The target is a DUF1896 domain-containing protein from Bacteroidia. Its site is a mostly helical surface, with small and hydrophobic side chains set among polar and acidic ones, and aromatic residues contributed by loops.

Target sequence: MPNDHHNAPQTGLSYYGLSLLSYLRESHPDLADDADFIRTRAQAAAEAYSCIIRSGGSRIEAAEEADTVLYRGLHFSLYGTLANVIRSEFADIIPEEDAREAALILLPQAREVARSYELADDFAATPQYALLYTELTGTVQILLDNGIQ

The starting design is a helical minibinder of 73 residues: SYIEELETLITRLILTLKYLKRIIKKLIKAIEAGDPADEPEIEDLIRKIKKKSRDAANLIEQIIEAIEKVLAS

A model of the two together, with the target as the first chain:
Amino acid sequence: MPNDHHNAPQTGLSYYGLSLLSYLRESHPDLADDADFIRTRAQAAAEAYSCIIRSGGSRIEAAEEADTVLYRGLHFSLYGTLANVIRSEFADIIPEEDAREAALILLPQAREVARSYELADDFAATPQYALLYTELTGTVQILLDNGIQ
Amino acid sequence: SYIEELETLITRLILTLKYLKRIIKKLIKAIEAGDPADEPEIEDLIRKIKKKSRDAANLIEQIIEAIEKVLAS
Repeated sequence: MPNDHHNAPQTGLSYYGLSLLSYLRESHPDLADDADFIRTRAQAAAEAYSCIIRSGGSRIEAAEEADTVLYRGLHFSLYGTLANVIRSEFADIIPEEDAREAALILLPQAREVARSYELADDFAATPQYALLYTELTGTVQILLDNGIQ
Repeated sequence: SYIEELETLITRLILTLKYLKRIIKKLIKAIEAGDPADEPEIEDLIRKIKKKSRDAANLIEQIIEAIEKVLAS
């Protein structure tokens, strides 16, 4: 029963754990193998759900709060942004079906470029997003010019 | 440190200039093709070049300030 959250999971794969894992594989593949991170977040989300229910809140309110706790700090995806840069700016060089693999290979360099930015949940709505996008485009072009190691 | 800040700013400038070189080449190609259907693209490229040139100028000002901090330390 994925919604029995008071004693939520002493196993490795709760409902929230599976949901987070799926999201991380798509948006933050560098975190998808961190089982302790996934379990800790899933437990916190299940506890937030239970807290709302015990306080007399609705299931909708509890699900919304659990969702907030589960995904806090994860709404911006550097990997996704890099994949979008590759698809949008380098389609003449990198076939669309290879964009996600290329983004995964280049992610360490993108993280170096992004190191000085605070990638909060609202980052894509800030002016700094356009600056990072430009710098990532430059990064990919330099790496292609020099041969990817 | 002030040296790490300087290195970050110089890297940002290099990457921004690489982007500028790239879109200037696109602009030249579009102008040389002479296709009226490309006019919205040409206008967009010009707008981007102006904006990113101003960003590069701002980075250069920040680099000058960072050098002054290094010398003062």

Every structure and every effect on binding described here is a computational judgement of a predicted interface, and none is a measurement.

At the outset, the binder's first helix presents Arg12, Leu15, Lys18, Tyr19 and Arg22 to the target, and its second helix adds Lys52. Each mutant is made from the best design so far, the incumbent, and compared with it.

The p.Arg22Met mutant's predicted grip on the target is looser than that of the starting design. The binder's Arg22 hydrogen-bonds to the target's Glu89 backbone and to Gln141, while lying against Glu89 and Phe90. Methionine still fits against Phe90, Thr137 and Gln141, but its side chain has no hydrogen-bond donor, which probably accounts for the loss.

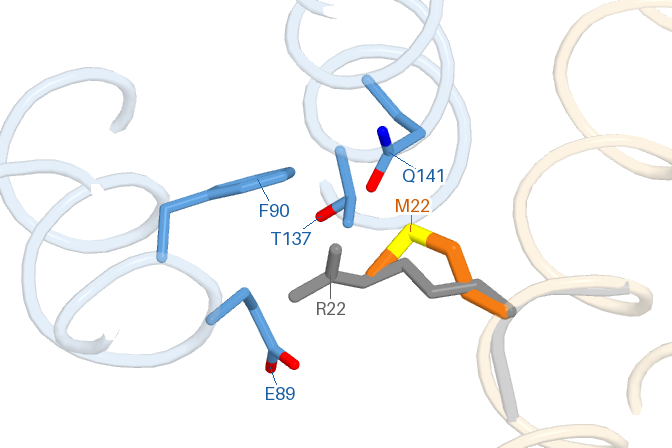
Close-up of p.Arg22Met, with the old side chain in gray, the new one in orange, and target residues Glu89, Phe90, Thr137 and Gln141 in blue. These views use one predicted model apiece and draw its polar contacts as dashes; a bond that most other predictions lack is treated as absent in the text.

Consider p.Lys52Gln, on the second helix: the computed affinity falls far below the incumbent's. The lysine rests on the target's Thr134 and hydrogen-bonds to it and to the backbone of Ala130. With glutamine the binder cannot be placed reliably, so there are no new contacts to show whether the trouble lies in losing lysine or in accommodating an amide.

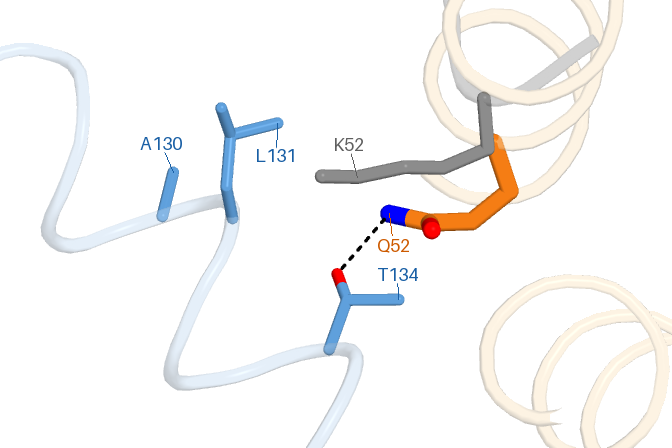
The p.Lys52Gln substitution beside target residues Ala130, Leu131 and Thr134.

For p.Leu15Tyr, the prediction is a much looser binder than the incumbent. Leu15 sits in the middle of the first helix's binding face, nestled against the target's Val113, Glu135 and Thr139. The mutant has no dependable docked position, and I suspect that a long, rigid phenol is too much for a space that suits leucine.

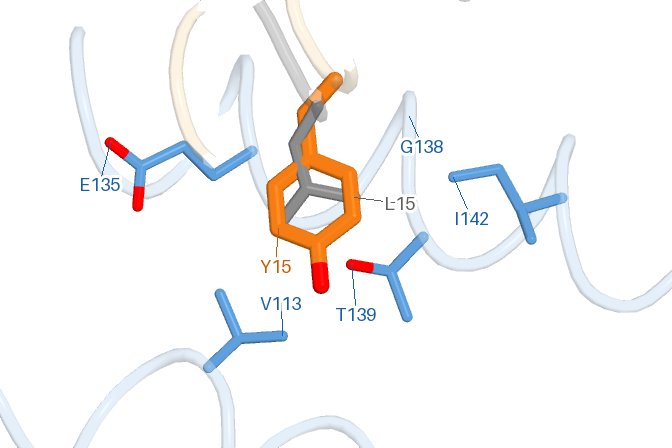
The p.Leu15Tyr substitution among target residues Val113, Glu135, Gly138, Thr139 and Ile142.

When introduced into this binder, p.Lys18Trp is predicted to impair binding. Lys18 runs across the target's Gly138, Gln141 and Ile142 and forms a salt bridge with Asp145; tryptophan touches the same residues without the charge. The binder's Lys21 and Lys25 now pair with Asp145, and its Arg22 pairs with the target's Asp92 but gives up its packing on Glu89 and its hydrogen bond to Gln141. The bulky indole may disturb its neighbours more than the new salt bridges can repay.

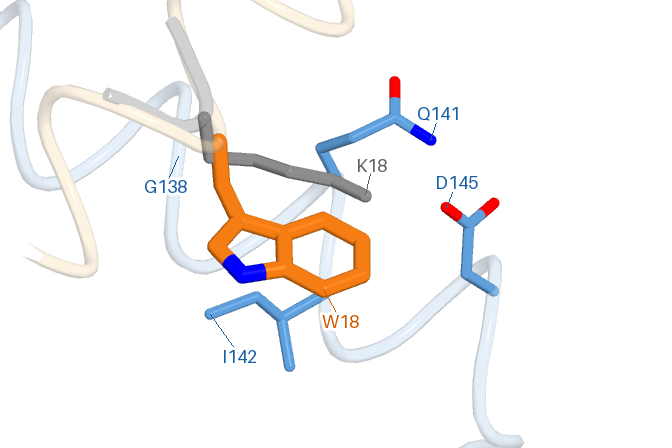
The p.Lys18Trp substitution with target residues Gly138, Gln141, Ile142 and Asp145.

The p.Arg22Tyr mutant is expected to bind far less avidly than the incumbent. An aromatic ring might seem a good partner for the target's Phe90, but no convincing complex emerges. Tyrosine presumably cannot copy the flexible reach that brings arginine's charged tip to the target's Glu89 backbone and Gln141.

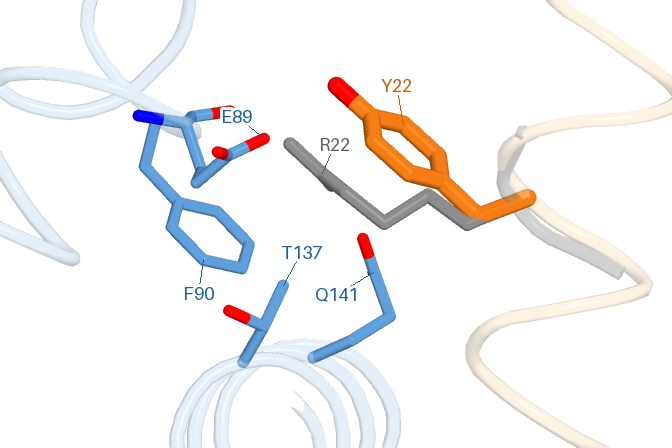
The p.Arg22Tyr mutant laid onto the earlier design's pose, with target residues Glu89, Phe90, Thr137 and Gln141.

With p.Arg12Tyr, the modelled grip is much looser than before. Arg12, at one end of the first helix's binding face, hydrogen-bonds to the target's Ser116 and leans on Tyr117 and Glu135. The mutant's placement is uncertain, but a stiff, neutral ring is plausibly a poor replacement for a flexible cation beside a glutamate.

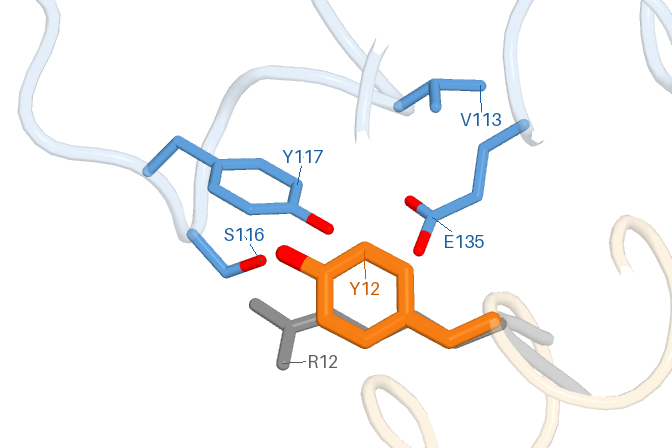
The p.Arg12Tyr mutant overlaid on the earlier design's pose, with target residues Val113, Ser116, Tyr117 and Glu135.

Take p.Arg22Lys. The predicted affinity is raised, and this mutant becomes the incumbent. Lysine keeps arginine's hydrogen bonds to the target's Glu89 backbone and Gln141, keeps the packing against Glu89 and Phe90, and also meets Thr137. The slimmer side chain seems to settle more closely into the site while still delivering a charged donor.

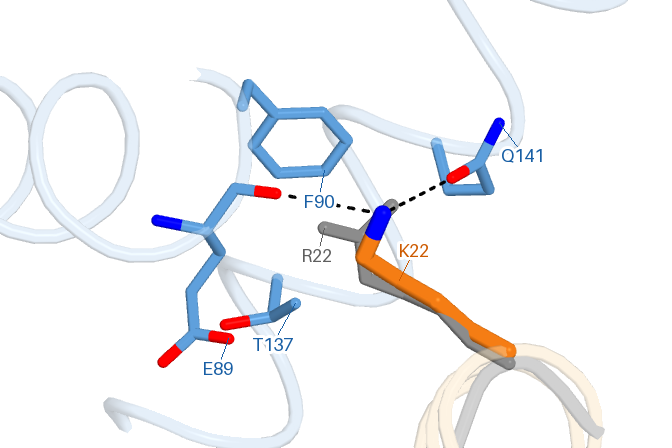
The p.Arg22Lys substitution with target residues Glu89, Phe90, Thr137 and Gln141.

For p.Lys18Asn, the computed verdict is far looser binding than the incumbent's. Asparagine still touches the target's Gly138 and Ile142, but loses Gln141 and the salt bridge to Asp145. The whole binder shifts: its Lys22 no longer hydrogen-bonds to Gln141, and its Asp55 leaves the target's Leu131. A short polar amide may be a poor stand-in for the nonpolar stem of lysine.

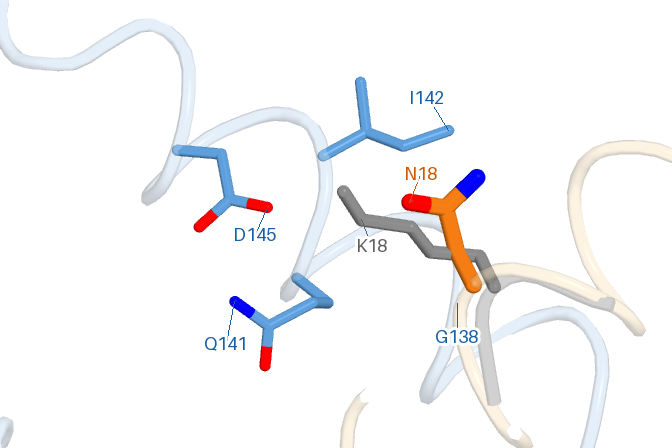
The p.Lys18Asn substitution beside target residues Gly138, Gln141, Ile142 and Asp145.

Introducing p.Lys22Ala severely impairs predicted binding, and the binder finds no well-defined seat. A methyl group cannot donate lysine's hydrogen bonds to the target's Glu89 backbone and Gln141, and offers little surface to Phe90 or Thr137, so the substitution probably removes an anchor.

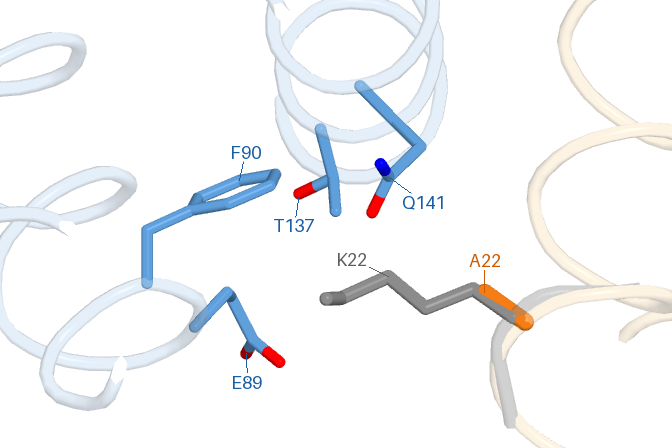
The p.Lys22Ala mutant laid onto the earlier design's pose, with target residues Glu89, Phe90, Thr137 and Gln141.

The p.Lys18Thr mutant is expected to bind more avidly than the incumbent, and Thr18 is carried forward alongside Lys22. Threonine gives up the salt bridge to the target's Asp145 but stays against Gly138, Gln141 and Ile142. Meanwhile the binder's Arg12 trades its hydrogen bond to Ser116 and its packing on Tyr117 for a hydrogen bond to Tyr117 and a salt bridge with Glu135. A compact, methyl-bearing side chain may suit this patch better than an amide or an indole, though the gain could also come through the rearranged arginine.

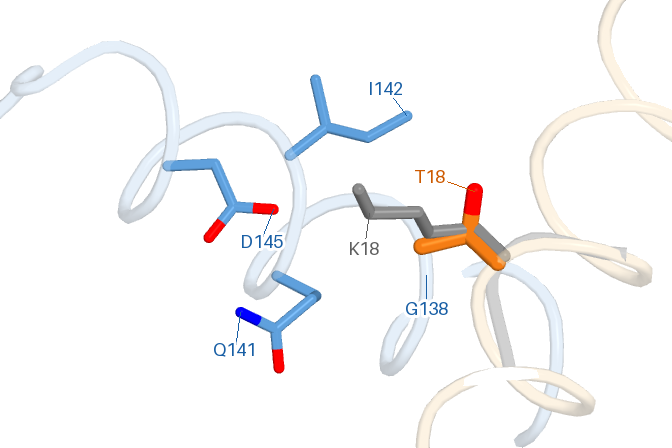
The p.Lys18Thr substitution with target residues Gly138, Gln141, Ile142 and Asp145.

The p.Ile23Lys mutant's predicted grip is about the same as before, so the incumbent stays. Ile23, on the first helix, has no lasting contact with the target, whereas lysine forms a salt bridge with the target's Glu89. An ion pair at the rim of an interface often barely repays the cost of displacing water and ordering a side chain, which may be the case here.

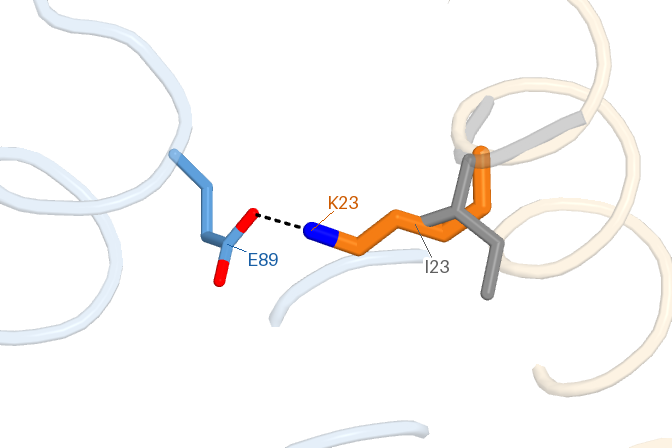
The p.Ile23Lys substitution beside target residue Glu89.

Consider p.Tyr2Asp. The computed affinity is neither appreciably raised nor lowered, and the substitution is not kept. This position lies at the start of the first helix, where neither side chain engages the target consistently, which probably explains why so large a chemical change matters so little.

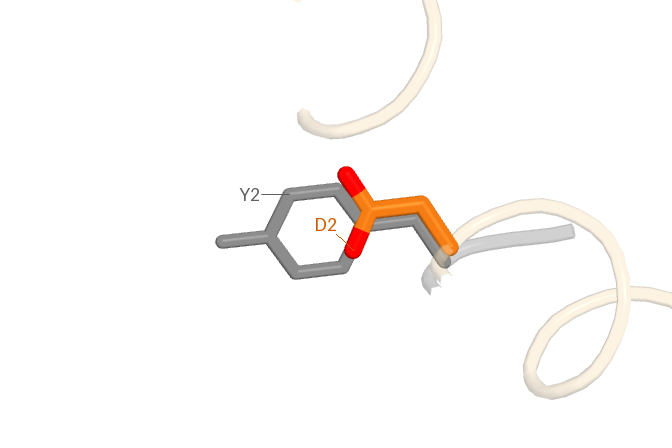
The p.Tyr2Asp substitution, with no target residue close enough to be drawn.

For p.Lys22Leu, the prediction is a far weaker binder than the incumbent. Leucine retains only the contact with the target's Phe90, losing the packing on Glu89 and Thr137 and the hydrogen bonds to the Glu89 backbone and Gln141. A branched hydrocarbon appears to lack both the reach and the polar tip this position needs.

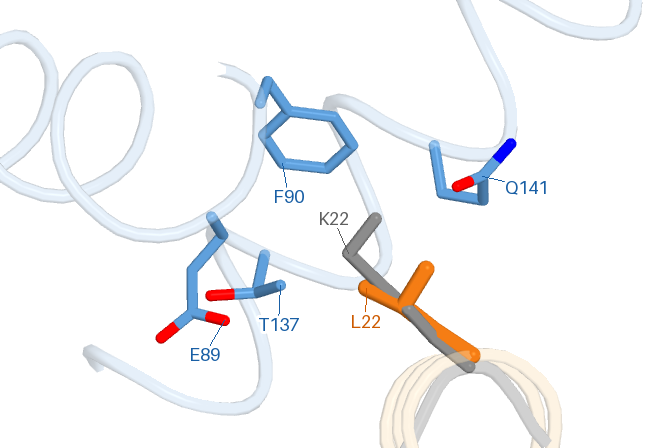
The p.Lys22Leu substitution with target residues Glu89, Phe90, Thr137 and Gln141.

Placed in the incumbent, p.Tyr19Leu greatly impairs modelled binding. Tyr19, on the first helix, lies over the target's Thr134 and Thr137. The leucine mutant yields no trustworthy arrangement to inspect, but my reading is that a broad, flat ring covers these threonines in a way a smaller aliphatic group cannot.

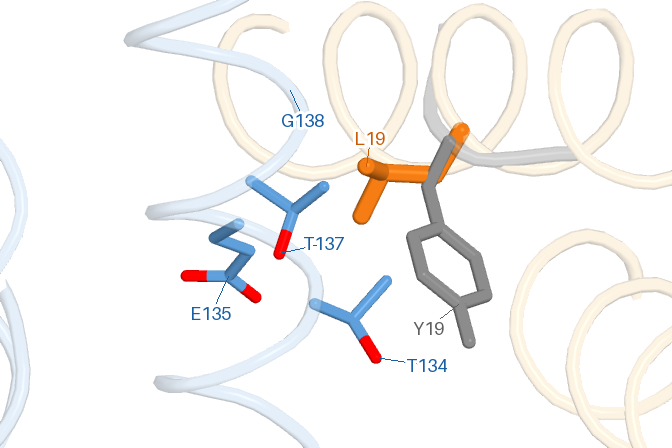
The p.Tyr19Leu mutant overlaid on the earlier design's pose, with target residues Thr134, Glu135, Thr137 and Gly138.

The p.Lys52His mutant is predicted to bind much less avidly than the incumbent. As with glutamine, the binder's position on the target becomes uncertain. The imidazole may sit awkwardly where flexible lysine reaches past the target's Thr134 to the Ala130 backbone, although there is no reliable structure to confirm that.

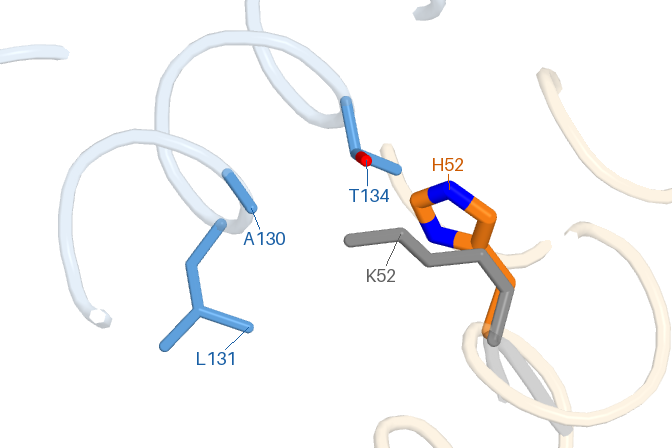
The p.Lys52His mutant laid onto the earlier design's pose, with target residues Ala130, Leu131 and Thr134.

With p.Lys22Met, the computed grip is far looser than before. Methionine again lies against the target's Phe90, Thr137 and Gln141, without hydrogen bonds to Gln141 or the Glu89 backbone. Because it resembles lysine in shape and flexibility, the comparison points to the charged amino group as the important missing piece.

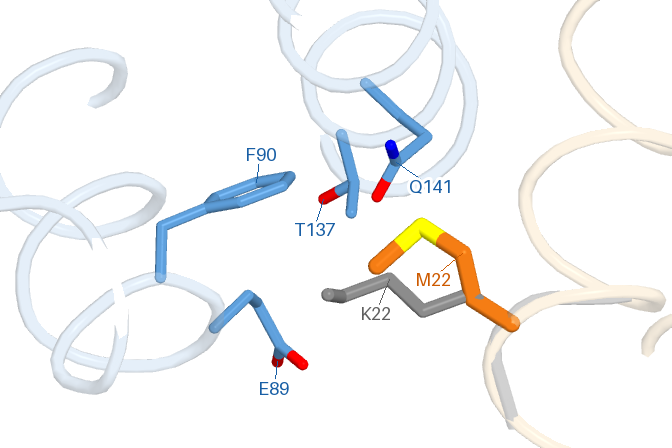
The p.Lys22Met substitution with target residues Glu89, Phe90, Thr137 and Gln141.

Take p.Lys52Thr. The predicted affinity is raised, and this mutant replaces the incumbent. Lysine's hydrogen bonds to the target's Ala130 backbone and Thr134 disappear, and threonine only grazes Thr134, so the contacts do not explain the gain. Those hydrogen bonds are evidently dispensable; perhaps a small residue stays out of the way, whereas glutamine and histidine occupy the space without fitting it.

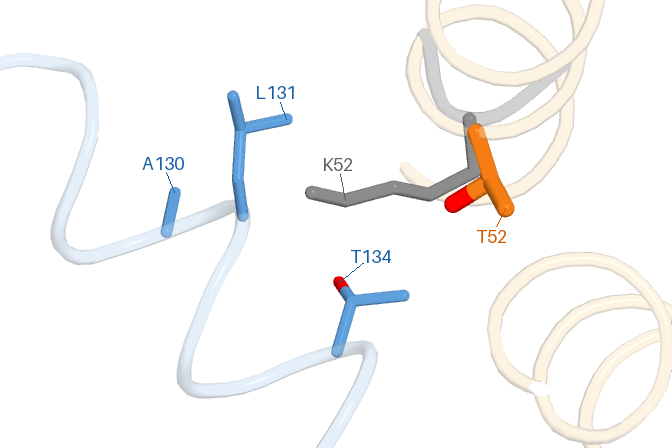
The p.Lys52Thr substitution beside target residues Ala130, Leu131 and Thr134.

The best design overall carries p.Lys18Thr, p.Arg22Lys and p.Lys52Thr. It is predicted to bind far better than the starting design, and its interface is modelled with confidence.

Its sequence is: SYIEELETLITRLILTLTYLKKIIKKLIKAIEAGDPADEPEIEDLIRKIKKTSRDAANLIEQIIEAIEKVLAS

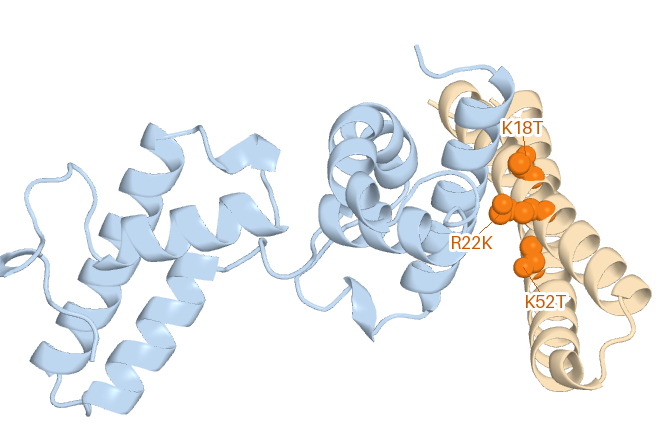
The whole final complex, with the target in pale blue, the binder in pale orange, and the side chains that differ from the start as orange spheres.

The predictions favor a binder whose first helix carries the interface, with a cation at each end of a closely packed middle. At one end, the binder's Arg12 engages the target's Tyr117 and Glu135. At the other, position 22 needs a long, flexible, charged donor for the target's Glu89 backbone and Gln141, with lysine preferred to arginine. Between them, Leu15 fits against the target's Val113, Glu135 and Thr139, a compact Thr18 covers Gly138, Gln141 and Ile142, and the ring of Tyr19 spans Thr134 and Thr137. The binder's Thr16 also rests on Thr134, and its Asp55 on Leu131, though neither is varied here. On the second helix, threonine is the best residue tried at position 52.

The same predictions argue against alanine, leucine, methionine or tyrosine at binder position 22, tyrosine at 12 or 15, tryptophan or asparagine at 18, leucine at 19, and glutamine or histidine at 52. An extra salt bridge at the rim brings no clear predicted benefit, so the priority is a good fit through the middle with the charged anchors at 12 and 22 left intact.